Mutating a minibinder against an Hsp90 ATPase activator homologue

The target was the Activator of Hsp90 ATPase homologue 1/2-like C-terminal domain-containing protein from Leifsonia.

Target sequence: MASLTVERVVAAPPQRVWRAFADPVALASWFWPPRLETDARVEAVPGGELRIRSEVADLGVSGRVSDVDEGRMLATSWRWDGEDHETAVTIELVPDDGGTRVVVRQDGFPDERATADHVTGWNDCLDRLVATA

Starting binder: MSEEEREREEIKELLKKIREEYIKLGEFQDFIQPVLRLADGDFEEIMAFLEEELEEVKRRRGR

The predicted pose of the binder on its target:
């Protein structure tokens, strides 16, 4: 099984970056490209739901929140619609000189190709987060 | 139908075709990458990108 780590520094304090992940409206606004017309649900509590969906692309991901340290860490399972395989995502927010270092870890990929694809995807998502902060 | 609605539907139709081709290849995860690059181009740029992607995935399947 393979894993990834991707990170970016966001020019906003951790509390504001936390809302970008934990507020469904905020999450939907940046996670995928605007033309996908993304909908999101996230309940940032243990046992809470994660759902990100684009009807435009017929693309979706579902997860269950496993751990929360409010303002610092969100951990969730991650499964793409139409696939049986599930991974685990951890998003950490580390204060960094007036901003926030966002660290994304994802574990449990079936192979290196799936890992590489998700590295590309997370880099794109986080670049959009940086641009919107 | 407004021009904006027509453009939206054309993008959806092309994404559907690309998705179907990736499913036939058994490579659904590879469909995600073109989708994530549908960022900030105008309609013409997006359509050209998607048309190139469709031709690429068809070439892989038909070889």
């Amino acid at each position: 099984m393979a894993s990834l780590t991707v990170e970016r520094v966001v020019a906003a304090p951790p509390q504001r970056v936390w809302r970008a992940f934990a507020d469904p409206v905020a999450l939907a606004s940046w996670f995928w490209p605007p033309r996908l017309e993304t909908d999101a649900r996230v309940e940032a509590v243990p046992g809470g739901e994660l759902r990100i969906r684009s009807e435009v692309a017929d693309l979706g991901v579902s997860g269950r929140v496993s751990d929360v340290d409010e303002g610092r860490m969100l951990a969730t399972s991650w499964r793409w619609d139409g696939e049986d395989h599930e991974t685990a995502v951890t998003i950490e927010l580390v204060p960094d000189d007036g901003g926030t270092r966002v660290v994304v870890r994802q574990d449990g990929f079936p192979d290196e190709r799936a890992t590489a694809d998700h590295v590309t995807g997370w880099n794109d998502c986080l670049d959009r987060l940086v641009a919107t902060a | 139908m407004s021009e904006e609605e027509r453009e939206r539907e054309e993008i959806k139709e092309l994404l559907k075709k690309i998705r179907e081709e990736y499913i036939k290849l058994g490579e659904f995860q590879d469909f995600i990458q073109p989708v994530l690059r549908l960022a900030d181009g105008d309609f013409e740029e997006i359509m050209a990108f998607l048309e190139e992607e469709l031709e690429e995935v068809k070439r892989r399947r038909g070889r």

Every structure and binding outcome here was a computed prediction, not a measurement.

1. E4->R was predicted to boost binding. In the binder's first helix, E4 had no steady partner, while the new arginine lay near target R35, a like charge that hardly explained the gain. Binder E7 formed a salt bridge with that same arginine, so the benefit may have been indirect. This mutant became the parent.

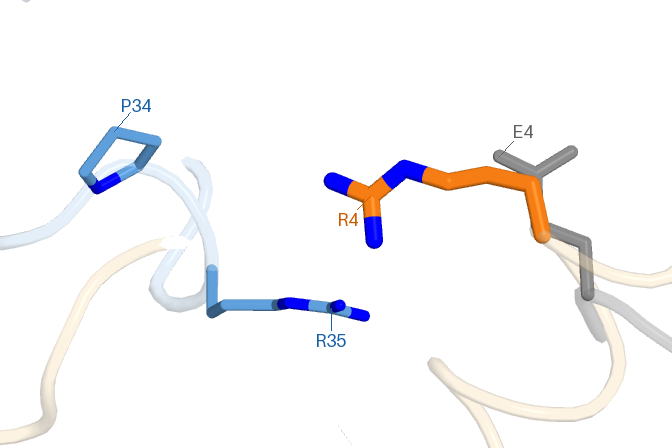
E4->R beside target P34 and R35, with the old side chain gray, the new one orange and target residues blue. Only one of the repeated predictions is pictured each time, with dashes for its possible hydrogen bonds; some don't hold up in repeat predictions, and the text doesn't count them.

2. L25->Q/E51->R left predicted binding about the same. Neither position, in helices 1 and 3 respectively, steadily touched the target before or after, which probably explained the tolerance. The parent was kept.

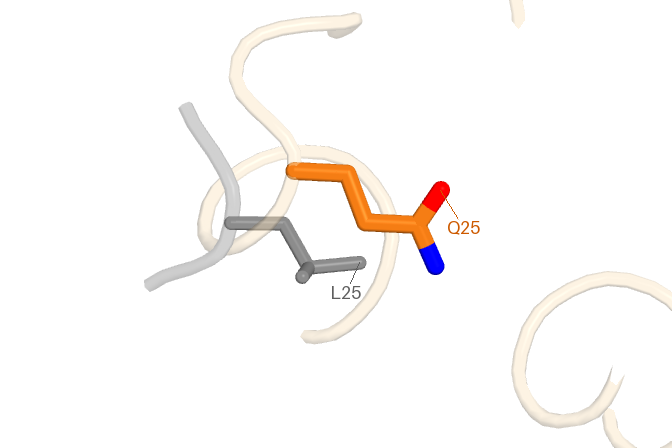
L25->Q, with no target residue near enough to draw.

3. R37->K made no real difference to predicted binding. The helix 2 arginine had rested against target D124, which lysine only grazed. That packing apparently mattered little, at least with the positive charge preserved, and the parent stayed.

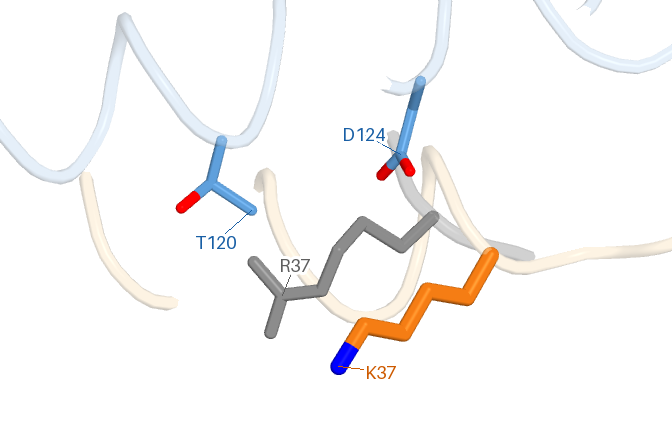
R37->K near target T120 and D124.

4. F31->W/V35->Y/L36->W/G41->N was predicted to destabilize the complex severely and was dropped. In helix 2, binder F31 had brushed target A57, binder V35 had met target L36, and binder L36 had leaned on target W32. The binder's loop residue G41 had made a backbone hydrogen bond to target R35. No reliable bound arrangement emerged. Several larger side chains may have crowded the interface, but none could be singled out.

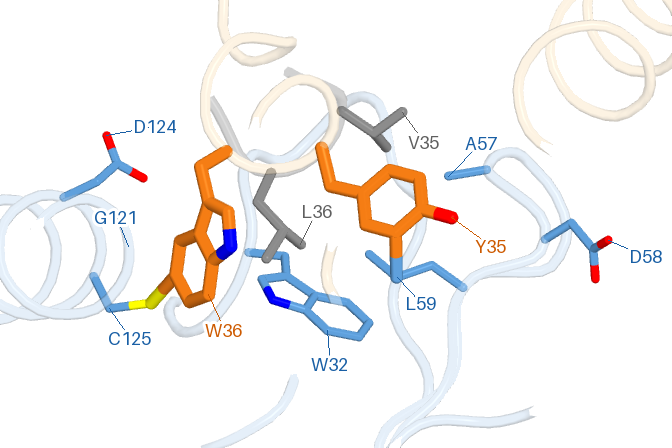
L36->W and V35->Y among target W32, A57, L59, G121 and D124.

5. R4->E/Q33->P brought a large predicted loss and was discarded. It undid the first mutation and replaced binder Q33, which had lain against target D117. The mutant could not be placed with confidence. Proline lacks a backbone amide hydrogen and plausibly disrupted helix 2, though it was not tested alone.

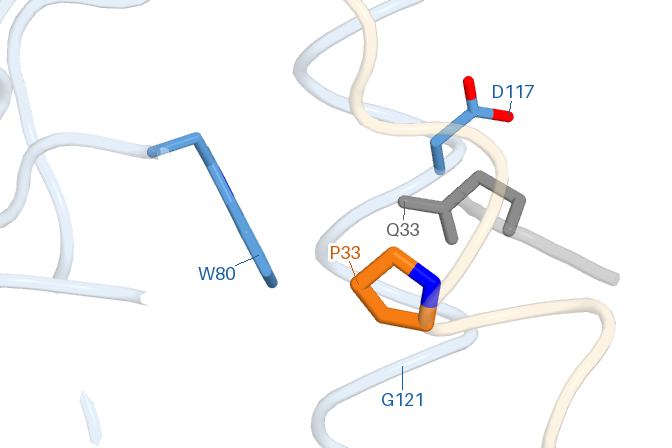
Q33->P with target W80, D117 and G121.

6. R4->N/Q29->N was predicted to diminish binding sharply, leaving no dependable model of the complex. Binder R4 had sat near target R35, and Q29 in helix 2 had hydrogen-bonded to target E83. The shorter asparagine may have fallen short of that partner, although losing the arginine could also have contributed. The parent stood.

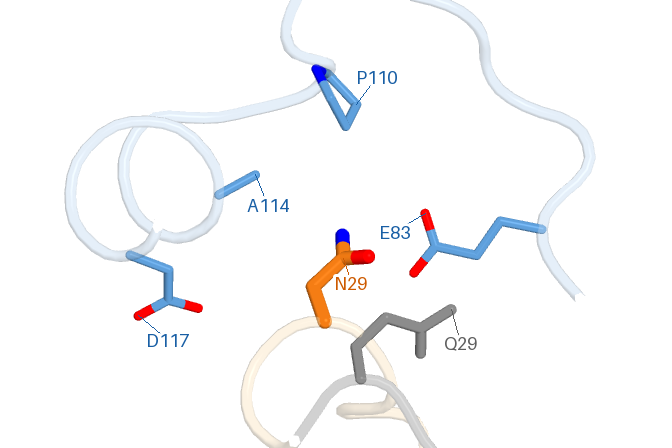
Q29->N near target E83, A114 and D117.

7. Y22->G/Q29->L produced a large predicted loss and an uncertain placement, so it was set aside. Leucine could not keep binder Q29's hydrogen bond to target E83. Binder Y22 had no steady target contact, but a flexible glycine there may have weakened helix 1. The two effects were not separated.

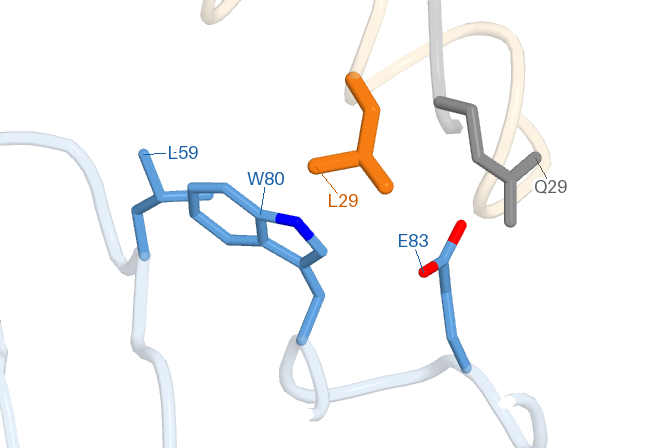
Q29->L laid onto the parent's pose, with target L59, W80 and E83.

8. D30->S/L36->M was predicted to stabilize the complex, and this mutant became the parent. In helix 2, D30 had formed a salt bridge with target R113, whereas serine hydrogen-bonded to target D117 through both backbone and side chain. Methionine kept the leucine's contact with target W32 and also reached target G121 and D124. Elsewhere, binder E27, F31 and I32 settled against target R113, L59 and H118, respectively. A small neutral donor likely suited the target aspartate, and a flexible hydrophobe its neighboring surface, but the credit belonged to the pair.

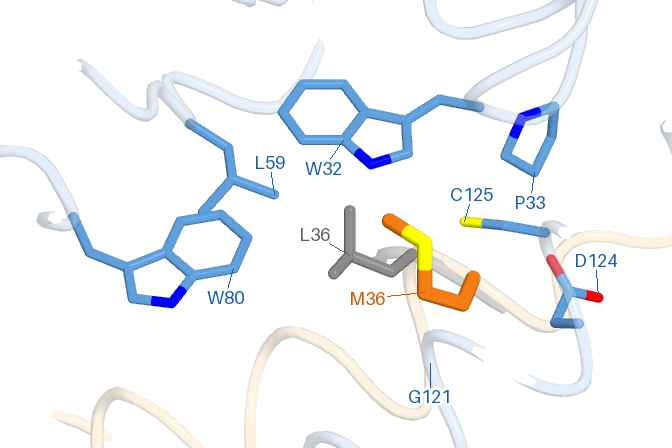
L36->M surrounded by target residues including W32, G121 and D124.

9. K12->T was predicted to diminish binding and was not kept. Both side chains touched target V56 from helix 1, but binder I32 lost its contact with target H118. Threonine is shorter and less suited to helices, so it may have shifted how the binder sat.

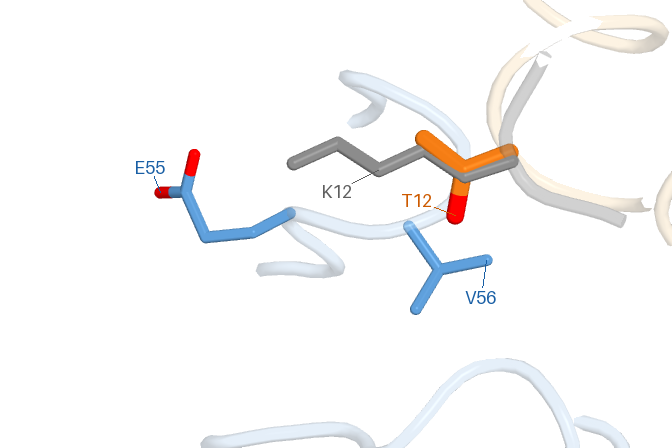
K12->T beside target E55 and V56.

10. With R37->K/D40->E, predicted binding held steady. Binder position 37 skimmed target D124 either way, while loop position 40 gave up a faint contact with target P34. The salt bridge from binder E7 to target R35 also vanished at no evident cost, suggesting that it was dispensable here. The parent remained.

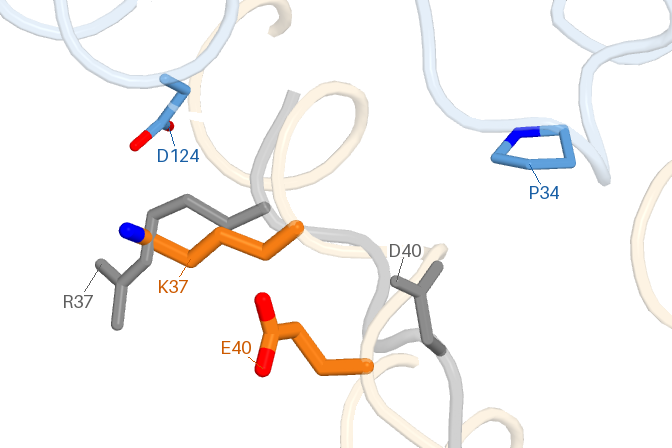
R37->K and D40->E with target P34 and D124.

11. E7->Q/F28->R/F31->M/Q33->E was predicted to destabilize the complex greatly and was rejected. Binder R28 added a salt bridge to target E83, and binder M31 preserved the contact with target L59. However, position 7 lost its bridge to target R35, and position 33 lost both its hydrogen bond to target D117 and its packing there and at target T120. Repulsion between the new glutamate and that aspartate was a plausible cause, though not an isolated one.

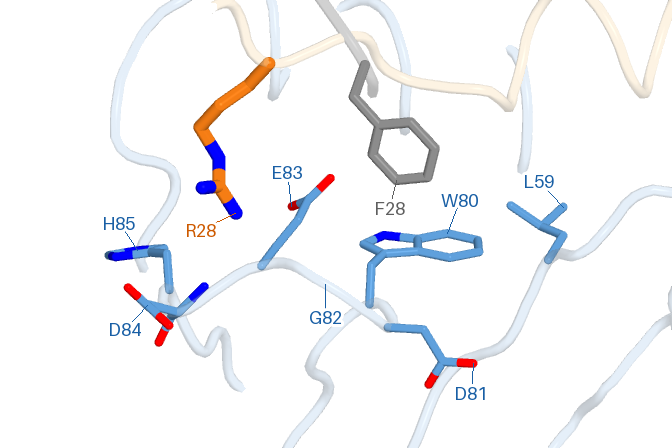
F28->R near target L59, W80, D81 and E83.

12. L15->F was roughly neutral for predicted binding. The helix 1 phenylalanine retained leucine's contacts with target V56 and A57 and extended to target L36. Binder R19 meanwhile moved its hydrogen bond from the backbone of target D58 to that of A57. The site seemed to accept extra bulk without rewarding it, and the parent was unchanged.

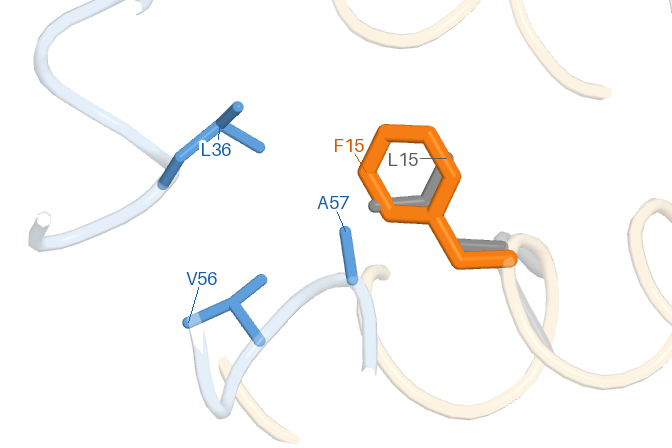
L15->F against target L36, V56 and A57.

13. F28->L/Q29->L/A39->G/D40->E gave a predicted gain and became the parent. Binder L28 lay against target E83, as phenylalanine had. Binder Q29 had by now only glancing contacts, whereas leucine packed against target W80 and E83. In the binder's loop, G39 still brushed target R35, and E40 lightly touched it as well as target P34. Covering the tryptophan with a nonpolar side chain may have helped, though no mutation was isolated. Q29->L had also appeared in mutant 7, so that loss probably reflected its companion mutation or its different parent.

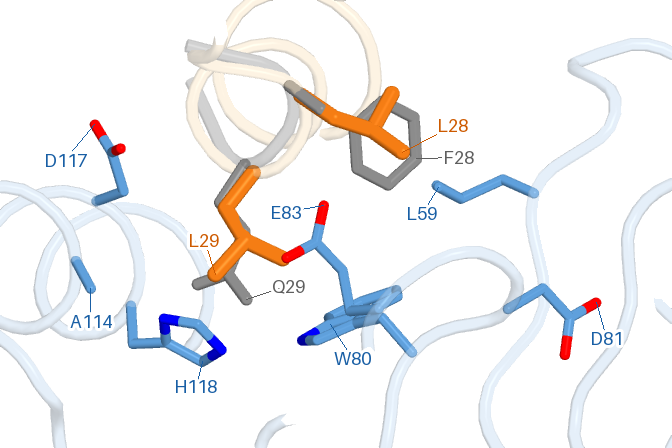
Q29->L and F28->L with target residues including L59, W80, E83 and H118.

14. K12->E/L15->I/E27->R/E40->R led to a steep predicted loss, with no trustworthy bound structure, and was dropped. Binder K12 and L15 had covered target V56, and binder E40 had grazed target P34 and R35. Loop residue E27 had made a salt bridge with target R113. Putting arginines near two target arginines may have caused repulsion, but the helix 1 mutations could have mattered too.

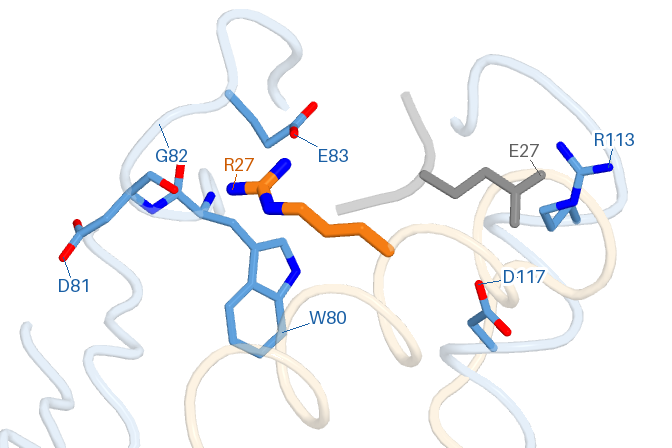
E27->R laid onto the parent's pose, with target E83, R113 and D117.

15. G26->R/G39->A was predicted to diminish binding drastically, and the parent was retained. Binder G26 had no steady partner and G39 only skimmed target R35, so the old contacts explained little, and the new ones could not be modeled reliably. The loop before helix 2 may have needed glycine's backbone freedom at position 26.

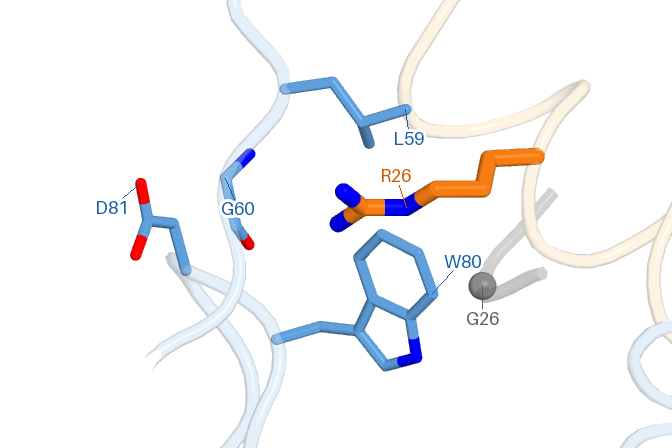
G26->R laid onto the parent's pose, near target L59, G60, W80 and D81.

16. L25->Q/G39->A came with a predicted loss and was not adopted. Binder position 25 still had no steady contact, and alanine lost glycine's light touch on target R35, while binder M36 gained a backbone hydrogen bond to target R128. Since L25->Q had been tolerated in mutant 2, a preference for glycine in this loop seemed possible. The milder loss than in mutant 15 also cast suspicion on G26->R there.

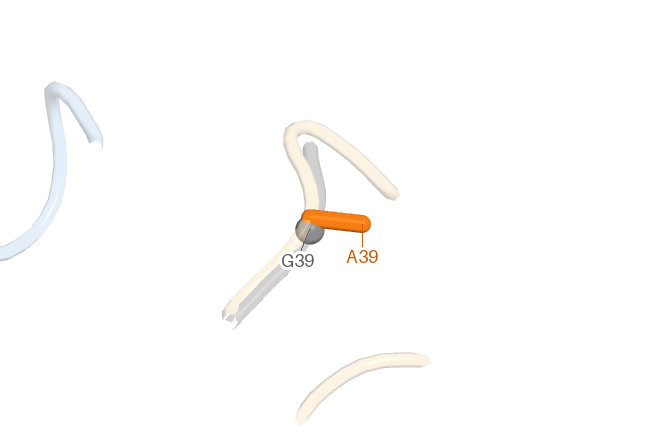
G39->A, with no target residue close enough to show.

17. L28->Y was predicted to destabilize the complex, so leucine stayed. Tyrosine still met target E83, but neighboring binder L29 lost its contact there, even as binder V35 reached target A57. The larger, hydroxyl-bearing ring may have nudged the start of helix 2 out of position.

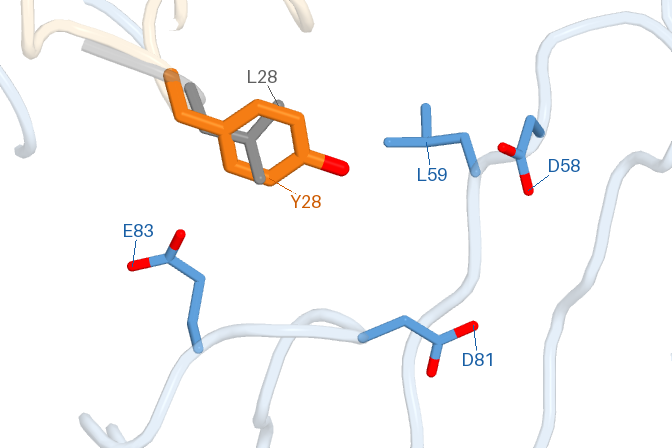
L28->Y near target D58, L59, D81 and E83.

The best design was mutant 13, which carried E4->R/F28->L/Q29->L/D30->S/L36->M/A39->G/D40->E. It showed a large predicted gain over the start and a confidently modeled interface.

Final binder: MSEREREREEIKELLKKIREEYIKLGELLSFIQPVMRLGEGDFEEIMAFLEEELEEVKRRRGR

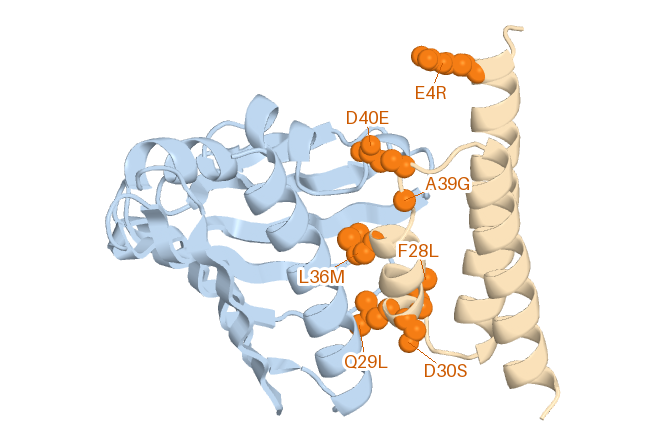
The final complex, with the target pale blue, the binder pale orange and side chains that differ from the start as orange spheres.

Against this target, the predictions favored a largely nonpolar face on helix 2. Binder L28 and L29 lay against target E83, binder L29 and I32 against target W80, binder V35 against target L36 and L59, and binder M36 against target W32, G121 and D124. Beside them, the neutral hydrogen-bond donors S30 and Q33 engaged target D117. From helix 1, K12 and a hydrophobe at position 15 covered target V56. Complementary charges completed the interface, pairing binder R8, R19 and E27 with target E37, D58 and R113, respectively.

The predictions also favored arginine at binder position 4 and disfavored threonine at 12 and tyrosine at 28. Less certainly, because these mutations came in groups, they argued for keeping the binder's loop glycines at 26 and 39 and for avoiding glycine at 22, arginine at 27, proline or glutamate at 33, and large aromatics at 35 and 36.